Design review of a minibinder against QueE

The target was 7-carboxy-7-deazaguanine synthase (QueE) from Hyperthermus butylicus.

Target sequence: MSRSARRKTSALNTVLRVVEVFASIQGEGPFTGTYSVFVRLAGCNLRCPFCDTRYAWSLEAGKPLGVEELVEEIARYEPSLVVITGGEPLLQRHPLNSLVEGLESLGLRVQLETNGILPAPARDEQLWRVYHVVSPKDVPVRVPGAKLHPSWVDYARATGRAWFKFLVANEQHVREVAEYVAKLGIPRSRVYIMPLTPEKLDMKELLELHSRIASLAVKWRLNFSPRLHLLVQLP

Starting binder sequence: DPEFLDIAKLGQRAAEHARRQGDYSRAVFYLYLVAELALDKGDLELAIEYLEKAAEIAQRANLRFLEAIVYDLLARVYEALGDKEKAEEYRRKAEEIREG

The predicted pose of the binder on its target:
């Protein structure tokens, strides 16, 4: 098999189910404000009632794309950050590691968004070297089956490349998050609380909710995550 | 508490919007959140009102996992009321759903 044919065969053997690819601003977590390309992968192992991206739940919602083709598409945007999200991206773990390899070969910075049910990356995975924002769904809302895999805490400690982000609506939720992260040994510097924003809020309501949750972040000595893309009306 | 009332209004509006759109899981979730706020502030009667609405929607829409979560919170509310029999009844109902 020639070098060119071998590369094409590898790309065909490594296919991702992709719902959408688009440029925007990372609106949440530690990389808030960064010019980013979002890659939304199909499939999720949860059916959270508050999910903003229900159209990505089914694997059939994604179109098959070869990893090499996807890397080329992403690179054309010249992103400062590539955000891999979904559904739950780790359901497509094997081809995802190939995507990360391709993106890193171009010097592109990668961040993964995950619900943390599946294990953290192993040292021999390409995913080991990227950034992760882990959003556990067993606190403060207790979605059945949504248990954070304990390896994420170990991974965060070993690498410094994971943060934990929680949707909260009120101070009781913040208290539950604080107790949860203390029990797991997650340091506050790695924890973000983010406003749970109901649909159809006007700008004044969005700002008021952000202000309330930001004040709670200060009170509880946690990091605050906005939903900046909502405030500035970007996808 | 004005902050509680403002947050509760947002949750109620979001639940009604979701219900009108046929998004029953989101409607149940927002009613659950408002009920949690009511329980936290000691308004047990209001918490029951929201949770009974949430349970009705969950039952009608066959949302078994959300129904169990609503029953868990109802058990907490009745515990706070001192009604141990109702609290145990709702805990049992929630566990029956999770076992099925």
């Amino acid at each position: 098999m020639s070098r060119s044919a071998r590369r094409k065969t590898s790309a065909l053997n490594t296919v991702l189910r992709v719902v959408e690819v688009f440029a925007s601003i990372q609106g949440e977590g530690p990389f808030t404000g960064t010019y980013s390309v979002f890659v939304r992968l199909a499939g999720c192992n949860l059916r959270c009632p508050f999910c903003d991206t229900r159209y990505a739940w089914s694997l059939e919602a994604g179109k098959p794309l070869g990893v090499e083709e996807l890397v080329e598409e992403i690179a054309r945007y010249e992103p400062s950050l590539v955000v891999i999200t979904g559904g739950e991206p780790l359901l497509q773990r094997h081809p995802l590691n190939s995507l990360v390899e391709g993106l890193e070969s171009l010097g592109l910075r990668v961040q993964l968004e995950t619900n943390g049910i599946l294990p953290a990356p192993a040292r021999d995975e390409q995913l080991w070297r990227v950034y992760h924002v882990v959003s556990p769904k067993d606190v403060p809302v207790r979605v059945p089956g949504a248990k954070l895999h304990p390896s994420w805490v170990d991974y965060a400690r070993a690498t410094g490349r994971a943060w934990f982000k929680f949707l909260v609506a009120n101070e009781q939720h913040v208290r539950e998050v604080a107790e949860y992260v203390a029990k797991l040994g997650i340091p506050r510097s790695r924890v973000y609380i983010m406003p749970l924003t109901p649909e159809k809020l006007d700008m004044k309501e969005l700002l008021e909710l952000h202000s309330r949750i930001a004040s709670l972040a200060v009170k509880w000595r946690l990091n605050f995550s906005p939903r900046l893309h909502l405030l500035v009306q970007l996808p | 508490d004005p902050e509680f009332l403002d947050i509760a209004k947002l949750g109620q509006r979001a639940a009604e919007h979701a219900r009108r759109q046929g998004d029953y899981s989101r409607a149940v979730f927002y009613l659950y959140l408002v009920a949690e706020l009511a329980l936290d502030k000691g308004d047990l009667e209001l918490a029951i009102e929201y949770l009974e609405k949430a349970a009705e929607i969950a039952q009608r829409a066959n949302l078994r996992f959300l129904e169990a979560i609503v029953y868990d919170l109802l058990a907490r509310v009745y515990e706070a009321l001192g009604d141990k029999e109702k609290a145990e009844e709702y805990r049992r109902k929630a566990e029956e759903i999770r076992e099925g």

Every structure and outcome here reflects a computed view of the interface, not a laboratory measurement.

Round 1, E36N, was predicted to destabilize the complex relative to the starting design. Glu36, on the binder's second helix, had hydrogen-bonded to target His173, despite lying near the like-charged target Glu176. With asparagine, the binder could not be placed reliably. The shorter, neutral side chain may have been unable to keep that bond.

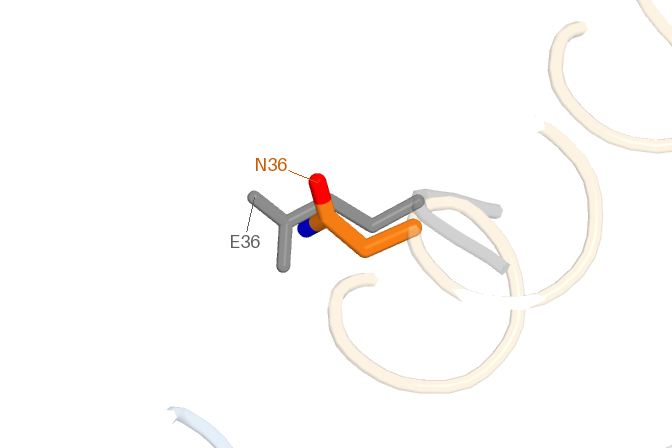
E36N, with the old binder overlaid on the new pose, the old side chain gray and the new one orange; target residues, blue in close-ups, are too distant to appear here. These views use one predicted model apiece and draw its polar contacts as dashes; a bond that most other predictions lack is treated as absent in the text.

Round 2, L10K+F29I, underperformed the starting design in silico. Leu10 on the binder's first helix had rested against target Glu205, and Phe29 on its second against target Pro49, Phe50, Val141 and Leu196. No dependable pose emerged. Either the new charge or the loss of the aromatic ring could have been responsible.

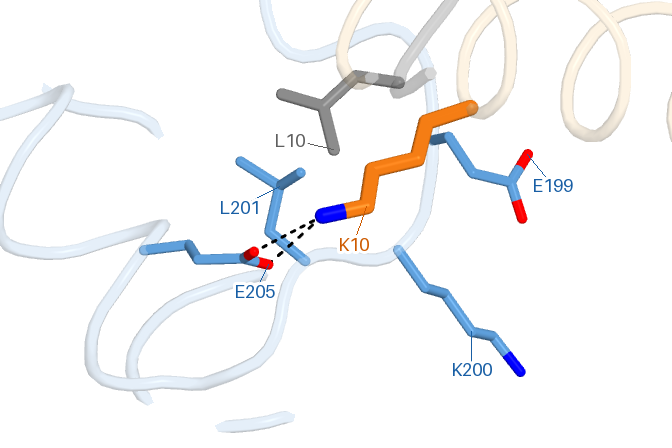
L10K, with the old binder overlaid on the new pose, beside target Glu199, Lys200, Leu201 and Glu205.

In round 3, D23Q+R26M was computed to be unfavorable, so the starting sequence remained the working design. Binder Asp23, in a loop, had formed a salt bridge with target Arg54. Arg26, on the second helix, had formed another with target Glu199 and hydrogen-bonded to the backbone of target Cys51. Removing both charges plausibly cost these interactions, though the new pose was uncertain.

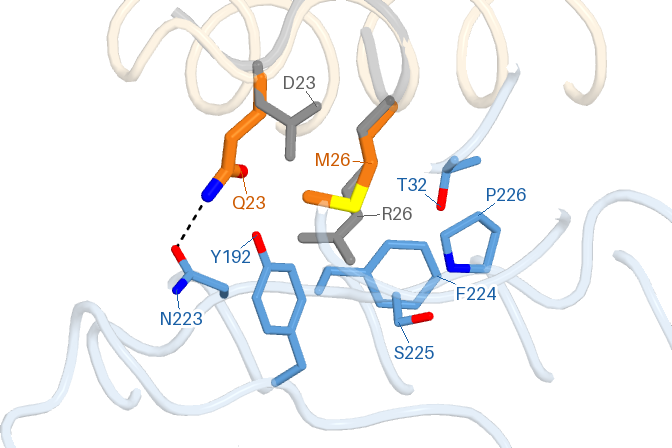
D23Q+R26M, with the old binder overlaid on the new pose, near target residues including Thr32, Tyr192 and Phe224.

With S25D+F29Y in round 4, computed binding went up. On the second helix, Asp25 turned serine's hydrogen bond to target Arg54 into a salt bridge and also met target Pro49. Tyr29 kept a ring against target Pro49 and Phe50, and traded packing with Val141 and Leu196 for a hydrogen bond to the Val141 backbone. Together these gains apparently outweighed the loss of contacts from binder Asp23 to target Arg54 and binder Leu37 to target Asn170. This became the working design.

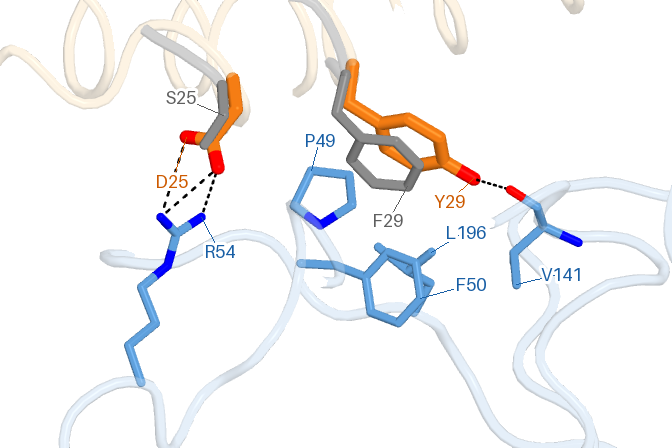
S25D+F29Y with target Pro49, Phe50, Arg54, Val141 and Leu196.

Round 5, Y29L+I69L, was predicted to destabilize the complex severely and was dropped. Leucine could offer neither the ring nor the hydroxyl of binder Tyr29, whereas Ile69, on the fourth helix, had no steady target contact to lose. That pointed toward position 29, although there was no trustworthy pose to confirm it.

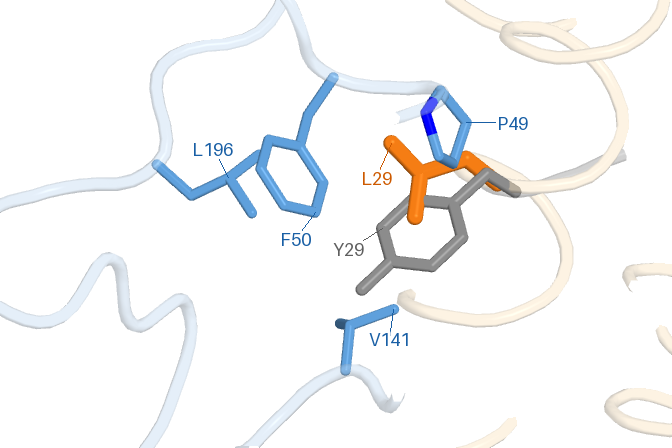
Y29L with target Pro49, Phe50, Val141 and Leu196.

In round 6, Y32W sent computed binding sharply down. Tyr32, on the binder's second helix, had only grazed target Arg142, so lost contact hardly explained the result. The variant's placement was unreliable, but the larger indole may have been too bulky for the site.

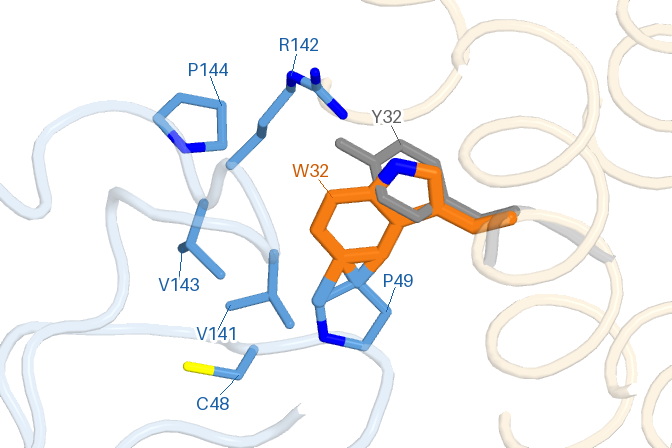
Y32W, with the old binder overlaid on the new pose, beside target Cys48, Pro49 and Val141 through Pro144.

Round 7, R13Y+Y32W, was computed to be strongly unfavorable. Arg13, on the binder's first helix, had made a salt bridge with target Glu205 that tyrosine could not reproduce, and no clear binding pose was found. Because Y32W alone had already caused a large drop, the effect of R13Y stayed unknown.

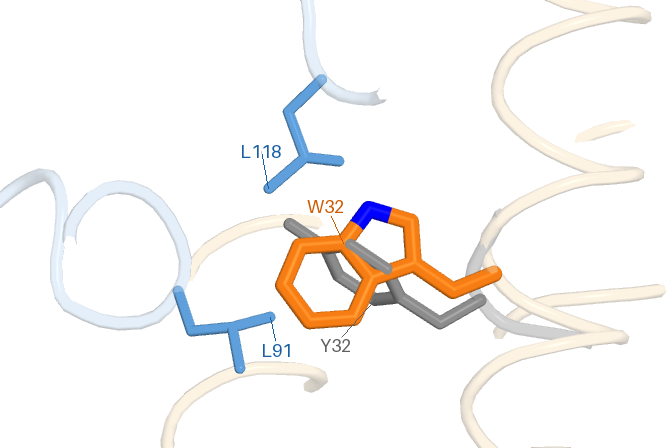
Y32W, with the old binder overlaid on the new pose, near target Leu91 and Leu118.

Round 8, L10K alone, underperformed the working design in silico by a wide margin. Binder Leu10 had nestled against target Leu201 and Glu205. Lysine might have paired with that glutamate, yet the binder found no settled position, suggesting that the site favored leucine's compact, nonpolar shape.

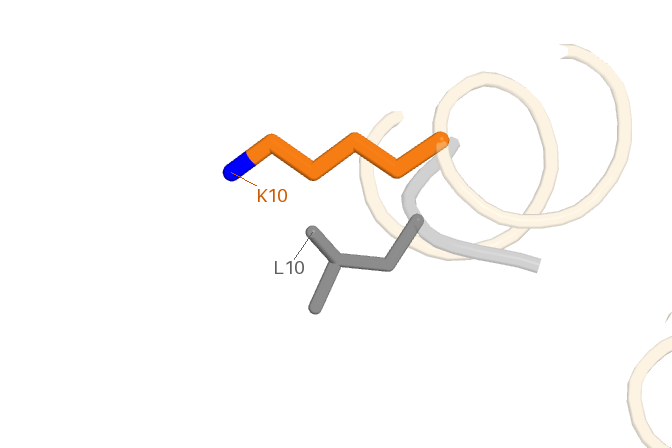
L10K, with the old binder overlaid on the new pose and no target residue near enough to draw.

Round 9 combined D25S+L66V, and computed binding fell steeply. Restoring binder Ser25 removed the charge that had paired with target Arg54, while valine shortened a fourth-helix side chain that had only brushed target Pro49. Valine also suits helices less well than leucine. The pose was doubtful and the effects inseparable, and the round 4 sequence remained the working design.

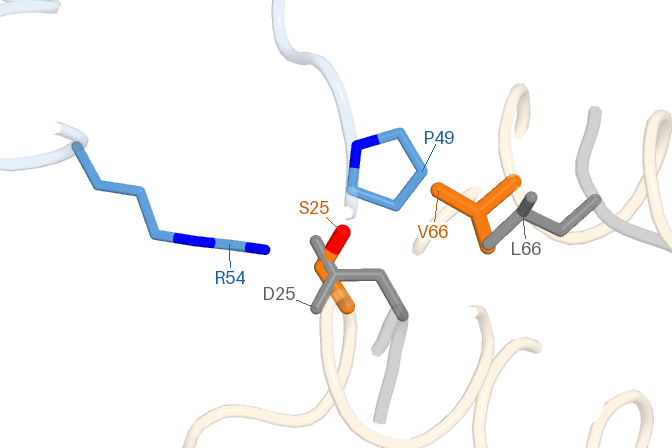
D25S+L66V with target Pro49 and Arg54.

In round 10, D40E+I69L was predicted to stabilize the complex, and both replacements were kept. Neither original binder residue had touched the target consistently. Leu69 now lay against target Arg142, while Glu40, on the second helix, approached the like-charged target Glu171. The added packing seemed the likelier benefit, but neither replacement was tested alone. The result also strengthened the case against Y29L in round 5.

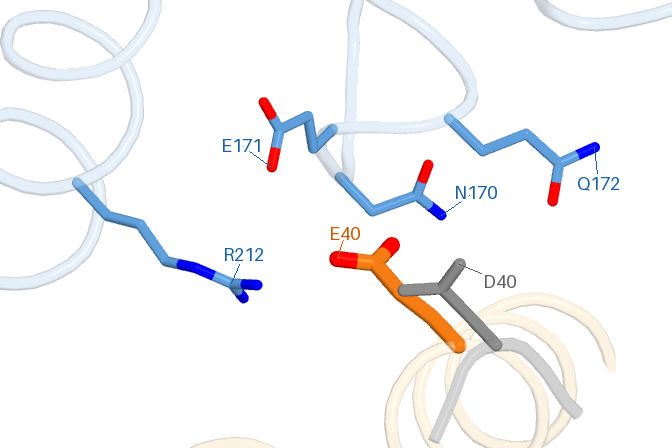
D40E with target Asn170, Glu171, Gln172 and Arg212.

Round 11, D6R+G11Y+H17R, greatly outperformed the working design in silico and took its place. All three positions lay on the binder's first helix, where Asp6 and Gly11 had lacked steady target contacts. Arg6 formed a salt bridge with target Glu208. Tyr11 set a ring against target Ala169 and Pro198 and hydrogen-bonded to the Leu196 backbone. Arg17 exchanged histidine's packing against target Lys200 for a hydrogen bond to the Glu199 backbone. Binder Ile7 and Phe65 also gained contacts with target Leu209 and Pro49, respectively. Better charge matching and a filled gap probably helped, though no single replacement could be credited.

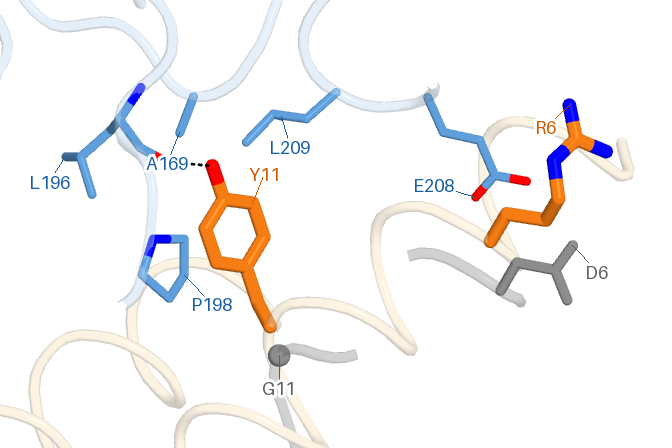
D6R+G11Y with target Ala169, Leu196, Pro198, Glu208 and Leu209.

Round 12, Q21W+E36S, was computed to be unfavorable and was set aside. Binder Gln21 had made only glancing contact with target Lys200, and tryptophan found no steady partner. Binder Glu36 had hydrogen-bonded to target Asn170 and His173, whereas serine scarcely reached Asn170. Binder Arg6 also lost its packing against target Glu208. Read alongside round 1, this suggested that position 36 needed glutamate's length, its charge or both.

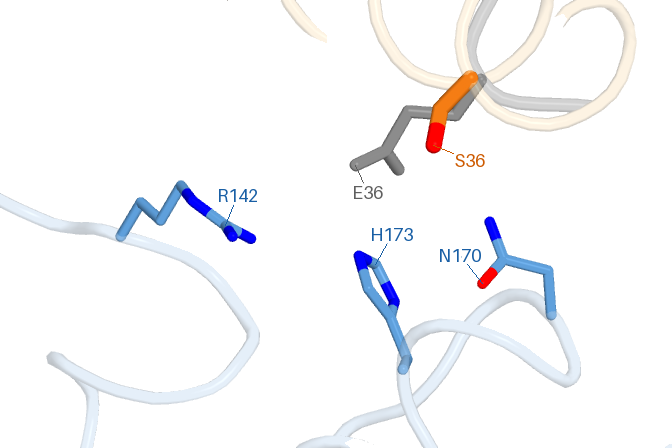
E36S with target Arg142, Asn170 and His173.

In round 13, Y32L left computed binding essentially unchanged, and the working design kept Tyr32. Leucine gave up the faint contact with target Arg142, and binder Arg76 no longer lay near that like charge. The ring thus appeared dispensable, consistent with excess bulk having been tryptophan's problem.

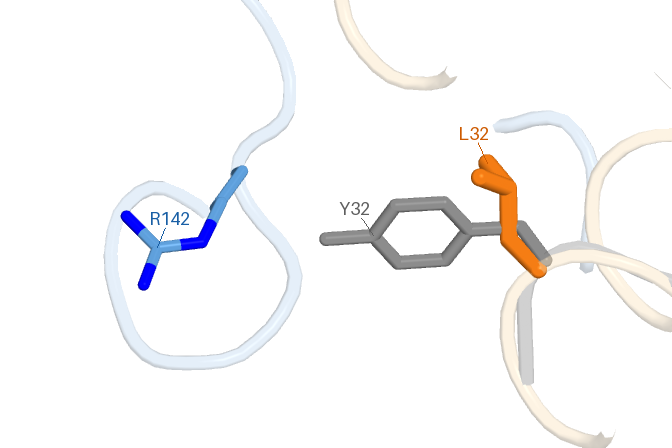
Y32L with target Arg142.

With L10Y+E40N in round 14, computed binding went down, and neither replacement was kept. Binder Tyr10 still met target Glu205 and gained a hydrogen bond to Glu208, but lost leucine's contacts with Pro198 and Leu201. Binder Asn40 removed the like-charge pairing with target Glu171 and rested against Gln172. Elsewhere, binder Asp23 regained its salt bridge, but binder Arg6 and Ile7 lost packing, Glu36 lost its bond to target Asn170, and Arg6 and Glu36 both came near like charges. The larger ring may have shifted the interface, although E40N could also have contributed.

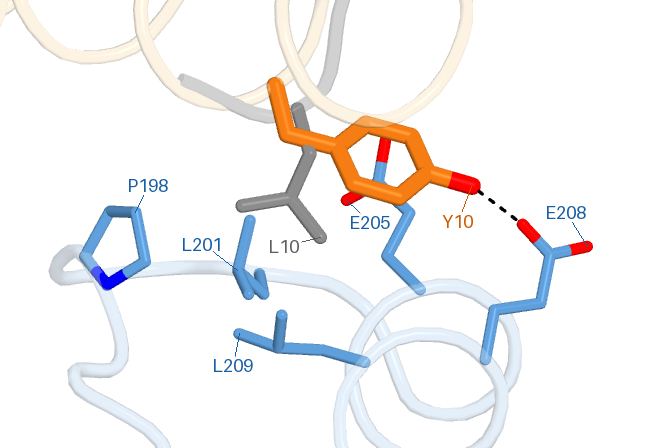
L10Y with target Pro198, Leu201, Glu205, Glu208 and Leu209.

The best design overall came from round 11. It carried D6R+G11Y+H17R+S25D+F29Y+D40E+I69L, had a confidently modelled interface and far outperformed the start in silico.

Final binder sequence: DPEFLRIAKLYQRAAERARRQGDYDRAVYYLYLVAELALEKGDLELAIEYLEKAAEIAQRANLRFLEALVYDLLARVYEALGDKEKAEEYRRKAEEIREG

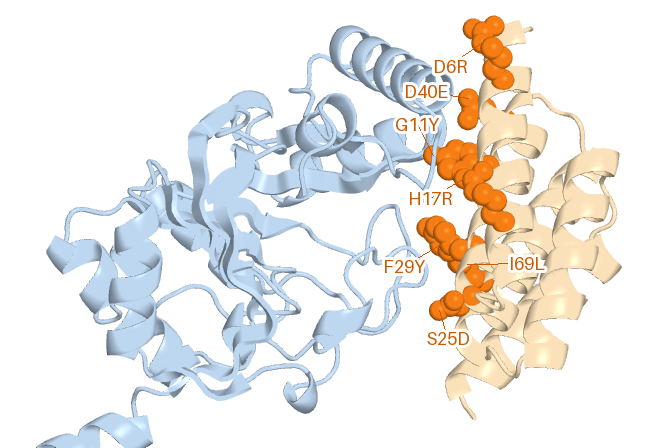
The whole final complex, with the target pale blue, the binder pale orange and side chains that differ from the start as orange spheres.

On the binder's first helix, the predictions favored a compact nonpolar leucine at position 10 and a tyrosine at 11, set against the target loop from Leu196 to Leu201. Complementary charges surrounded them: binder Arg6 and Arg13 faced target Glu208 and Glu205, and binder Glu3 faced target Arg212. Binder Arg17 added a hydrogen bond to the target backbone.

On the second helix, they favored an acid at 25 for target Arg54, arginine at 26 for target Cys51 and Glu199, tyrosine at 29 for target Pro49, Phe50 and Val141, and glutamate at 36 for target Asn170 and His173. Nonpolar side chains at binder positions 65, 66 and 69 added packing from the fourth helix. Many of these preferences rested on combined replacements. The clearest things to avoid, each predicted to weaken binding on its own, were lysine at 10, tryptophan at 32 and asparagine at 36; combined replacements also argued against losing the ring at 29.